The target was the bacterial phosphocarrier protein HPr.

Target sequence: MPQQRVVRSIIVADPQGLHLRQAAECARVAAQFQCQISLKYGDRQAEDCRSPFDILQLGAGYGAEIIIEAVGPDAEQAVREIADILTSSYPA

Starting minibinder sequence: GQSELSEEEFAERARRYLRVARQALAEVYEAGDEEKRKEIEELYKQLKKAKSDEELERVKRKFDELLKEI

Backbone model:
């Protein structure tokens, strides 16, 4: 299959929710892949995971369930790496 | 320019964008980065003045360029 669609859900683990550094890291990592990556939280969606603003716009707090969707040739690895970033907890 | 967003839809997007800007401002303030703080404050002012979806998206793009430097 020349193109993959991968969907995975994660739970935000940082007690302060998604942070600016976390969103920026997602954007930098997403830029290394050849797939389209989006995030969904309730009725909100970040259509471009390469946009830190879109990620922060989700307003996802501690315990929020985020659905990661990637479509492209490297979607499985992309989802894995984005999920790792979104479930990390940054020290104060 | 002419916006096609409903009044309610525009207001909701504007509020979300302002919330993101305030979050970014708070986090940059805690980091002590005065240059980024001033730049975010300017973008926040532009968001408050925005009257159309196009203007909101233009400011959002400027935010994204700035935030990628963090």

All structures were computed, and effects on binding were estimated from the modelled interfaces rather than measured.

## Trial 1: p.Gln23Trp/p.Asp64Thr/p.Leu67Tyr

In binder helix 1, Gln23 hydrogen-bonded to the backbone of target Leu18. In helix 3, Asp64 hydrogen-bonded to target Ser51 and the Phe53 backbone, while Leu67 lay against target Leu20 and Pro52. The predicted effect was strongly negative. The binder shifted: Trp23 found no steady partner, Thr64 lost the bond to Phe53, and Tyr67 only grazed the target. No single substitution could be blamed.

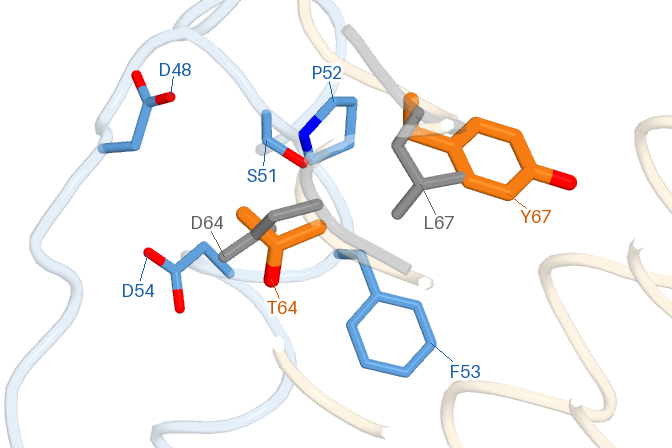
Substitutions p.Asp64Thr/p.Leu67Tyr near target Ser51 to Asp54, with the old binder superposed on the new pose (old side chains gray, new orange, target blue). Dashes in these pictures mark polar contacts in a single prediction; some don't hold up in repeat predictions, and the text doesn't count them.

## Trial 2: p.Arg19Ser

Binder Arg19, in helix 1, had no steady target contact. The predicted effect was neutral, and the starting design remained the parent. Serine made no contact either, suggesting a position outside the interface.

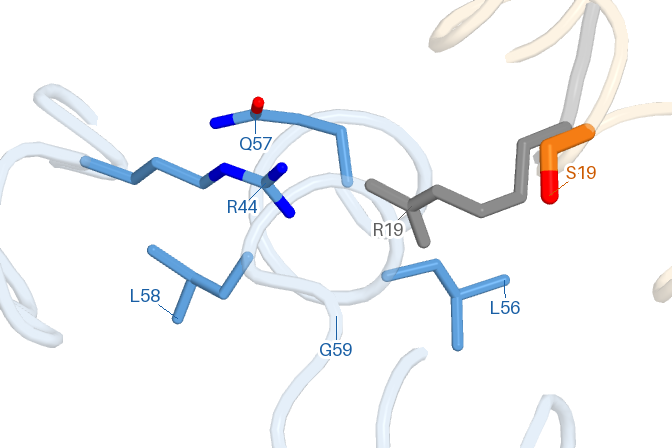
Substitution p.Arg19Ser with target Arg44 and Leu56 to Gly59.

## Trial 3: p.Val20Thr

Binder Val20, in helix 1, nestled against target Phe53, Leu56 and Gln57. Threonine had a positive predicted effect and was carried forward. It kept those partners, and binder Gln23 gained contact with Leu56. A valine-like shape bearing a hydroxyl may have suited this partly polar patch, although no new hydrogen bond appeared.

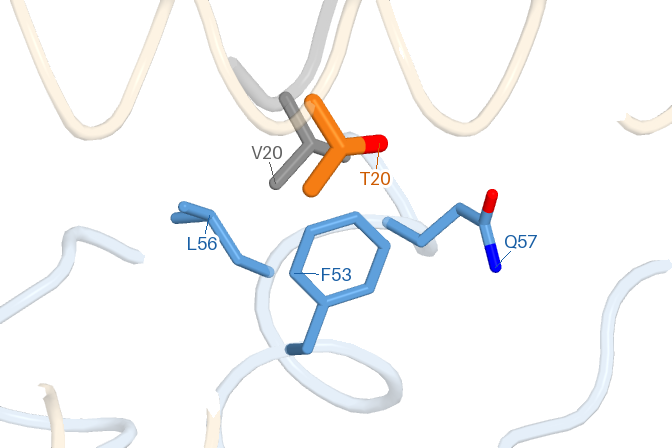
Substitution p.Val20Thr with target Phe53, Leu56 and Gln57.

## Trial 4: p.Ala21Ile/p.Glu27Val/p.Ile70Ala

In binder helix 1, Ala21 grazed target Phe53, while Glu27 touched target His19 and Leu20 and hydrogen-bonded to the latter's backbone. The terminal Ile70 contacted target Leu20 and Arg28. Together, the substitutions had a strongly negative predicted effect. Ile21 packed against Phe53, but Val27 retained only packing with Leu20, and Ala70 disengaged. These losses probably outweighed the added nonpolar contact.

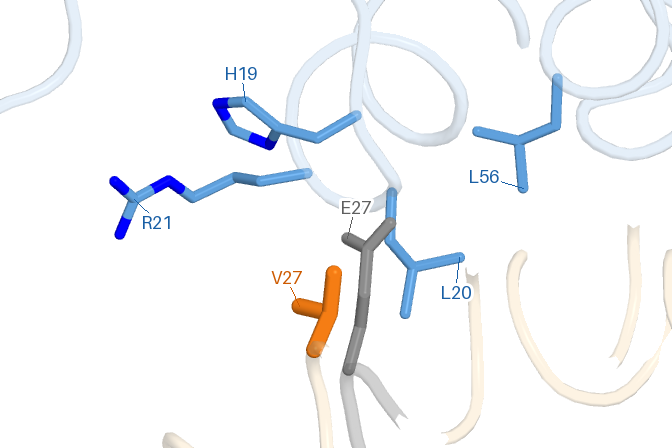
Substitution p.Glu27Val with target His19, Leu20, Arg21 and Leu56.

## Trial 5: p.Thr20Val/p.Ala24Phe/p.Ile70Glu

Binder Thr20 touched target Phe53, Leu56 and Gln57; binder Ala24, a turn along, brushed target Leu20 and Leu56; and Ile70 met target Leu20 and Arg28. The predicted effect was negative, and large. Phe24 reached Leu20, Phe53 and Leu56, but Glu70 made no steady contact and binder Glu27 lost its hydrogen bond. The ring may have crowded the interface, compounding the reversal of a favorable substitution.

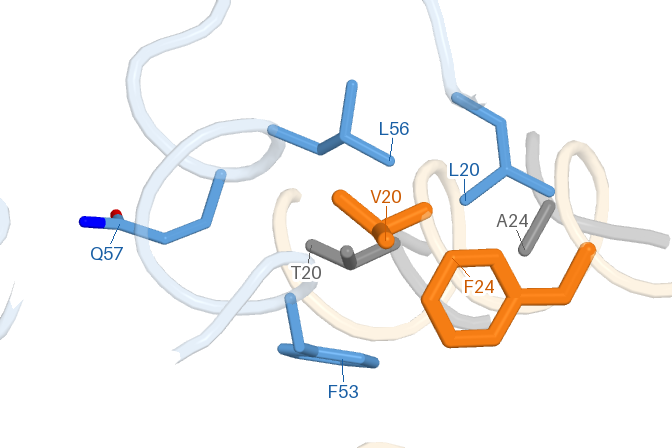
Substitutions p.Thr20Val/p.Ala24Phe with target Leu20, Phe53, Leu56 and Gln57.

## Trial 6: p.Arg16Thr

In the parent's helix 1, Arg16 only skimmed target Gln57. Replacing it was neutral in the prediction, so the parent stood. Threonine sat more closely against Gln57, a contact that apparently added little.

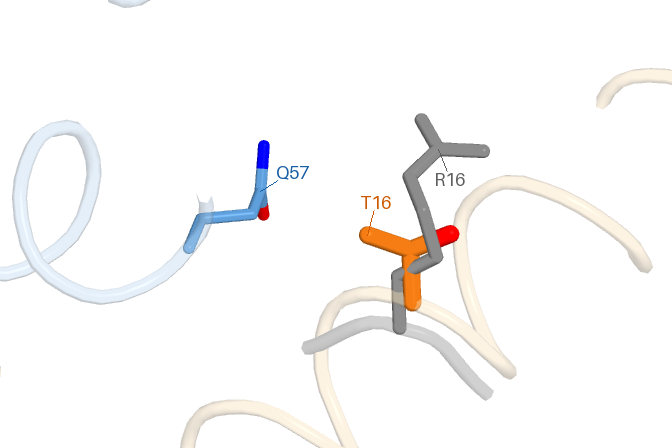
Substitution p.Arg16Thr with target Gln57.

## Trial 7: p.Lys68Leu

Binder Lys68, in helix 3, touched target Pro52, hydrogen-bonded to the target's Arg50 backbone, and used its own backbone to bond with target Arg28. The predicted effect was positive, making this the parent. Leucine gave up the Arg50 bond, kept the other contacts and added target Ala27. Its branched hydrocarbon probably matched the alanine and proline surface better than a charged chain.

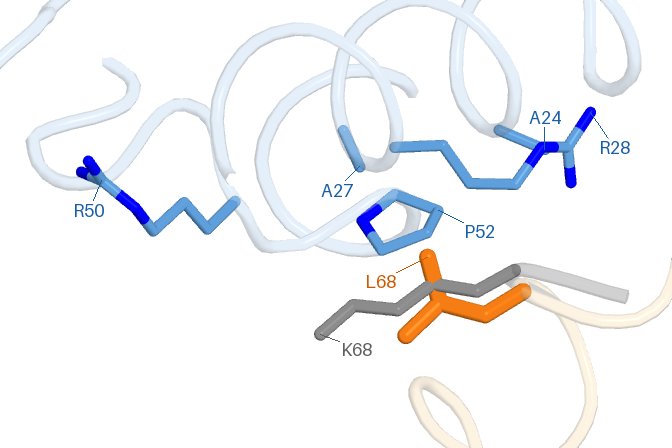
Substitution p.Lys68Leu with target Ala27, Arg28, Arg50 and Pro52.

## Trial 8: p.Leu67Asp

Binder Leu67 rested against target Leu20, Pro52 and Phe53. Aspartate produced a negative predicted effect. It held no steady contact, and neighboring Leu68 traded target Ala27 and Arg28 for target Leu20 and Ala24. A short carboxylate, costly to strip of water, was presumably ill suited to this hydrophobic patch.

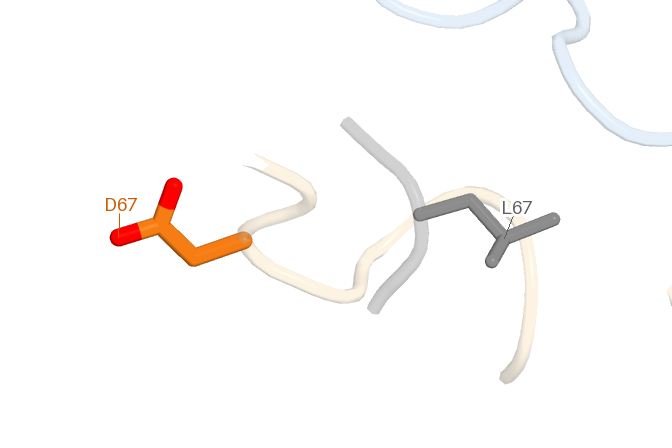
Substitution p.Leu67Asp, with the old binder superposed on the new pose.

## Trial 9: p.Ala31Met/p.Phe63Leu/p.Leu67Tyr

Binder Ala31, in helix 1, had no steady partner. In helix 3, Phe63 touched target Phe53, and Leu67 touched target Leu20, Pro52 and Phe53. With a positive predicted effect, the combination became the parent. Leu63 and Tyr67 preserved those contacts, and Met31 brushed target Arg21. Binder Ala24 and Asp64 gained packing with Leu20 and Phe53, respectively. Shrinking one side chain while enlarging its neighbor may have improved the fit, but no contribution was isolated.

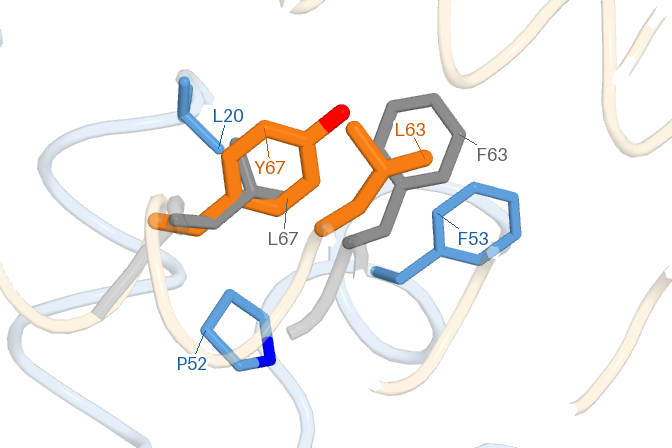
Substitutions p.Phe63Leu/p.Leu67Tyr with target Leu20, Pro52 and Phe53.

## Trial 10: p.Ala24Gly

Binder Ala24 now lay against target Leu20. Removing its methyl group had essentially no predicted effect, and alanine stayed. Glycine only grazed target Leu20 and Leu56, suggesting that the methyl contact mattered little.

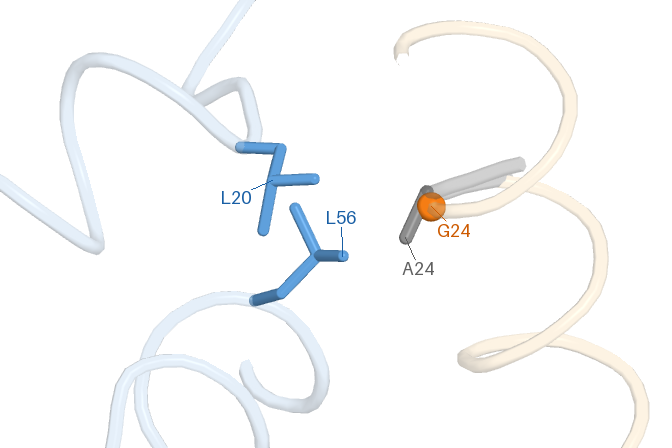
Substitution p.Ala24Gly with target Leu20 and Leu56.

## Trial 11: p.Tyr17Val/p.Glu27Met/p.Lys60Thr

Binder Tyr17, in helix 1, touched target Phe53 and Gln57, and Glu27 engaged target His19 and Leu20. Lys60, in helix 3, lay against Phe53 and formed a salt bridge with target Asp54. A strongly negative predicted effect followed. Val17 and Thr60 touched only Phe53, and Met27 only Leu20. Losing both the salt bridge and the bond to the Leu20 backbone was a likely cause.

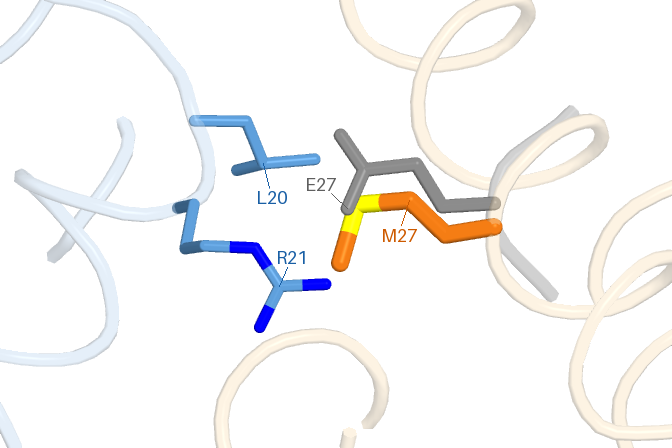
Substitution p.Glu27Met near target Leu20 and Arg21, with the old binder superposed on the new pose.

## Trial 12: p.Asp64Leu/p.Tyr67His/p.Glu69Ala

In binder helix 3, Asp64 hydrogen-bonded to target Ser51 and the Phe53 backbone, Tyr67 covered target Leu20, Pro52 and Phe53, and Glu69 brushed target Arg28. The predicted effect was sharply negative. The binder could not be placed reliably, so no contacts explained the result. Leucine's inability to make the aspartate's hydrogen bonds was one plausible factor.

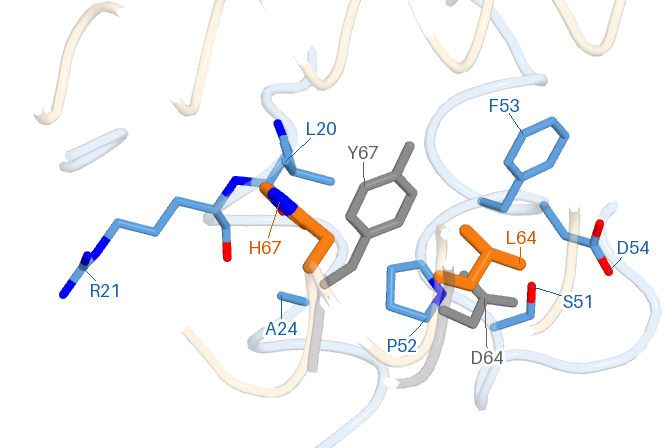
Substitutions p.Asp64Leu/p.Tyr67His near target Leu20 and Ser51 to Asp54, with the variant superposed on the parent's pose.

## Trial 13: p.Leu68Ala

Binder Leu68 packed between target Ala27 and Pro52. Shortening it had a negative predicted effect. Alanine kept the backbone hydrogen bond to target Arg28 but reached neither nonpolar partner, implying that leucine's reach mattered.

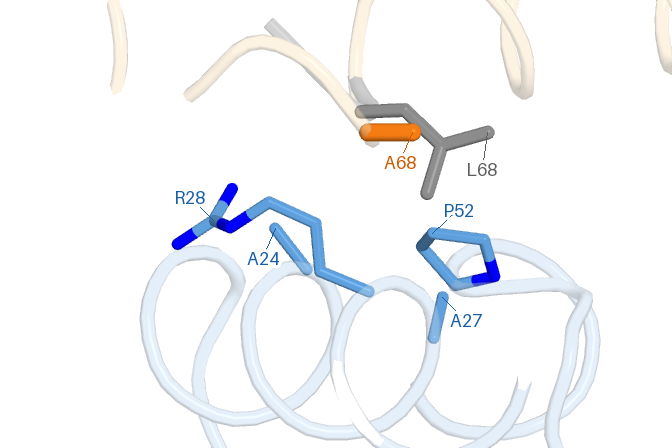
Substitution p.Leu68Ala with target Ala24, Ala27, Arg28 and Pro52.

## Trial 14: p.Ala14Lys/p.Leu25Ile/p.Ser52Asn

Binder Ala14 and Leu25, in helix 1, and Ser52, in a loop, all lacked steady target contacts. The predicted effect was neutral, leaving the parent unchanged. Their replacements also lacked partners, and closer contact between binder Met31 and target Arg21 brought no evident benefit.

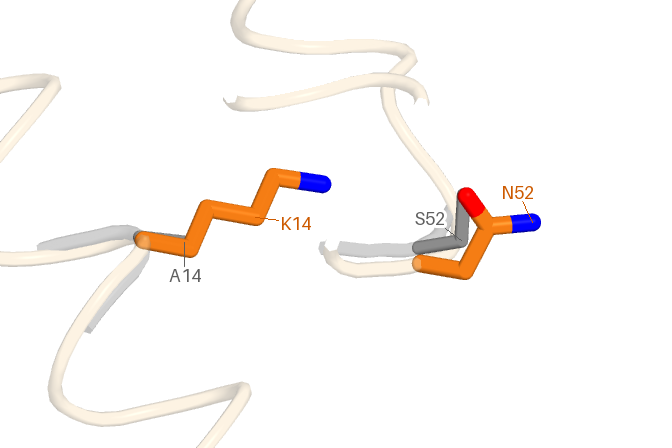
Substitutions p.Ala14Lys/p.Ser52Asn, with no target residue near enough to show.

## Trial 15: p.Tyr17Asp/p.Val28Ile/p.Ser52Asn

Binder Tyr17 touched target Phe53 and Gln57, Val28 in helix 1 skimmed target Leu20, and Ser52 had no partner. This set had a neutral predicted effect and was not retained. Asp17 still met Phe53 and hydrogen-bonded to Gln57, while Ile28 packed against Leu20. These gains may have offset the missing ring.

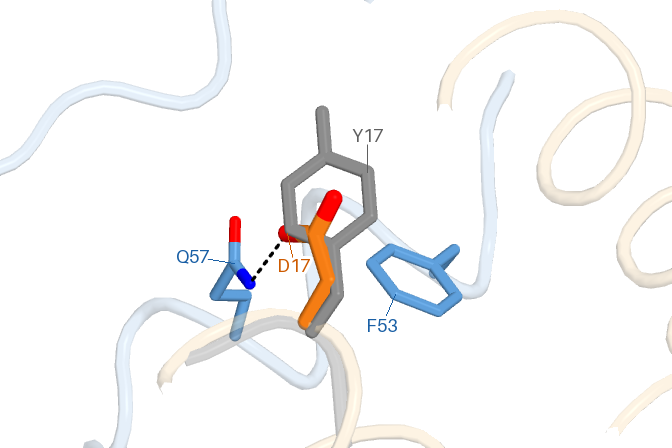
Substitution p.Tyr17Asp with target Phe53 and Gln57.

## Trial 16: p.Lys60Tyr

Binder Lys60 lay along target Phe53 and paired with target Asp54. For tyrosine, the predicted effect was strongly negative. It still touched Phe53, but the salt bridge vanished, binder Tyr17 lost its packing, and binder Asp64 left target Pro52. Both lost charge and added bulk may have contributed.

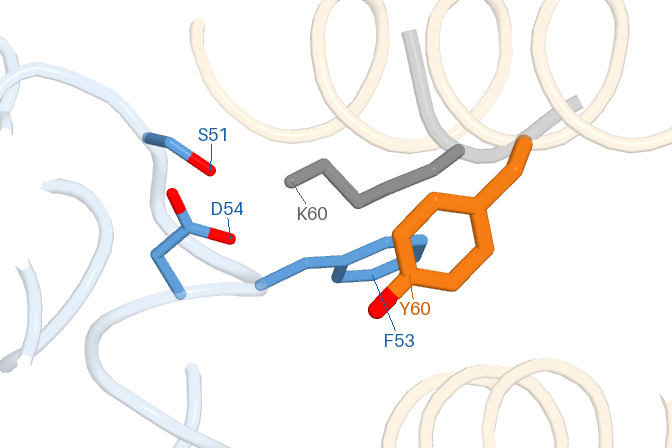
Substitution p.Lys60Tyr with target Ser51, Phe53 and Asp54.

## The resulting design

The best design came from trial 9 and carried p.Val20Thr/p.Ala31Met/p.Phe63Leu/p.Leu67Tyr/p.Lys68Leu. Its interface was modelled confidently, and the cumulative predicted effect was strongly positive.

Final sequence: GQSELSEEEFAERARRYLRTARQALAEVYEMGDEEKRKEIEELYKQLKKAKSDEELERVKRKLDELYLEI

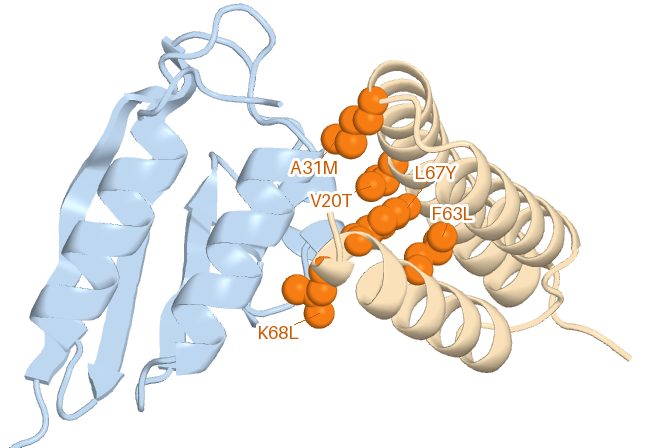
The final complex, with target pale blue, binder pale orange and side chains differing from the start as orange spheres.

The predictions favored hydrophobic cover over target Leu20, Ala27, Pro52 and Phe53, supplied by binder Leu63, Tyr67, Leu68 and Ile70, with threonine preferred to valine at binder position 20. They also favored keeping three polar anchors: Lys60 for target Asp54, Asp64 for target Ser51 and the Phe53 backbone, and Glu27 for the target's Leu20 backbone. Of these three, only Lys60 was tested alone.

Binder positions 16 and 19 tolerated small polar residues, and position 24 accepted alanine or glycine. The predictions argued against aspartate at 67, alanine at 68 and tyrosine at 60, and against combinations that removed an anchor, replaced Ile70 or put a bulky ring at 24.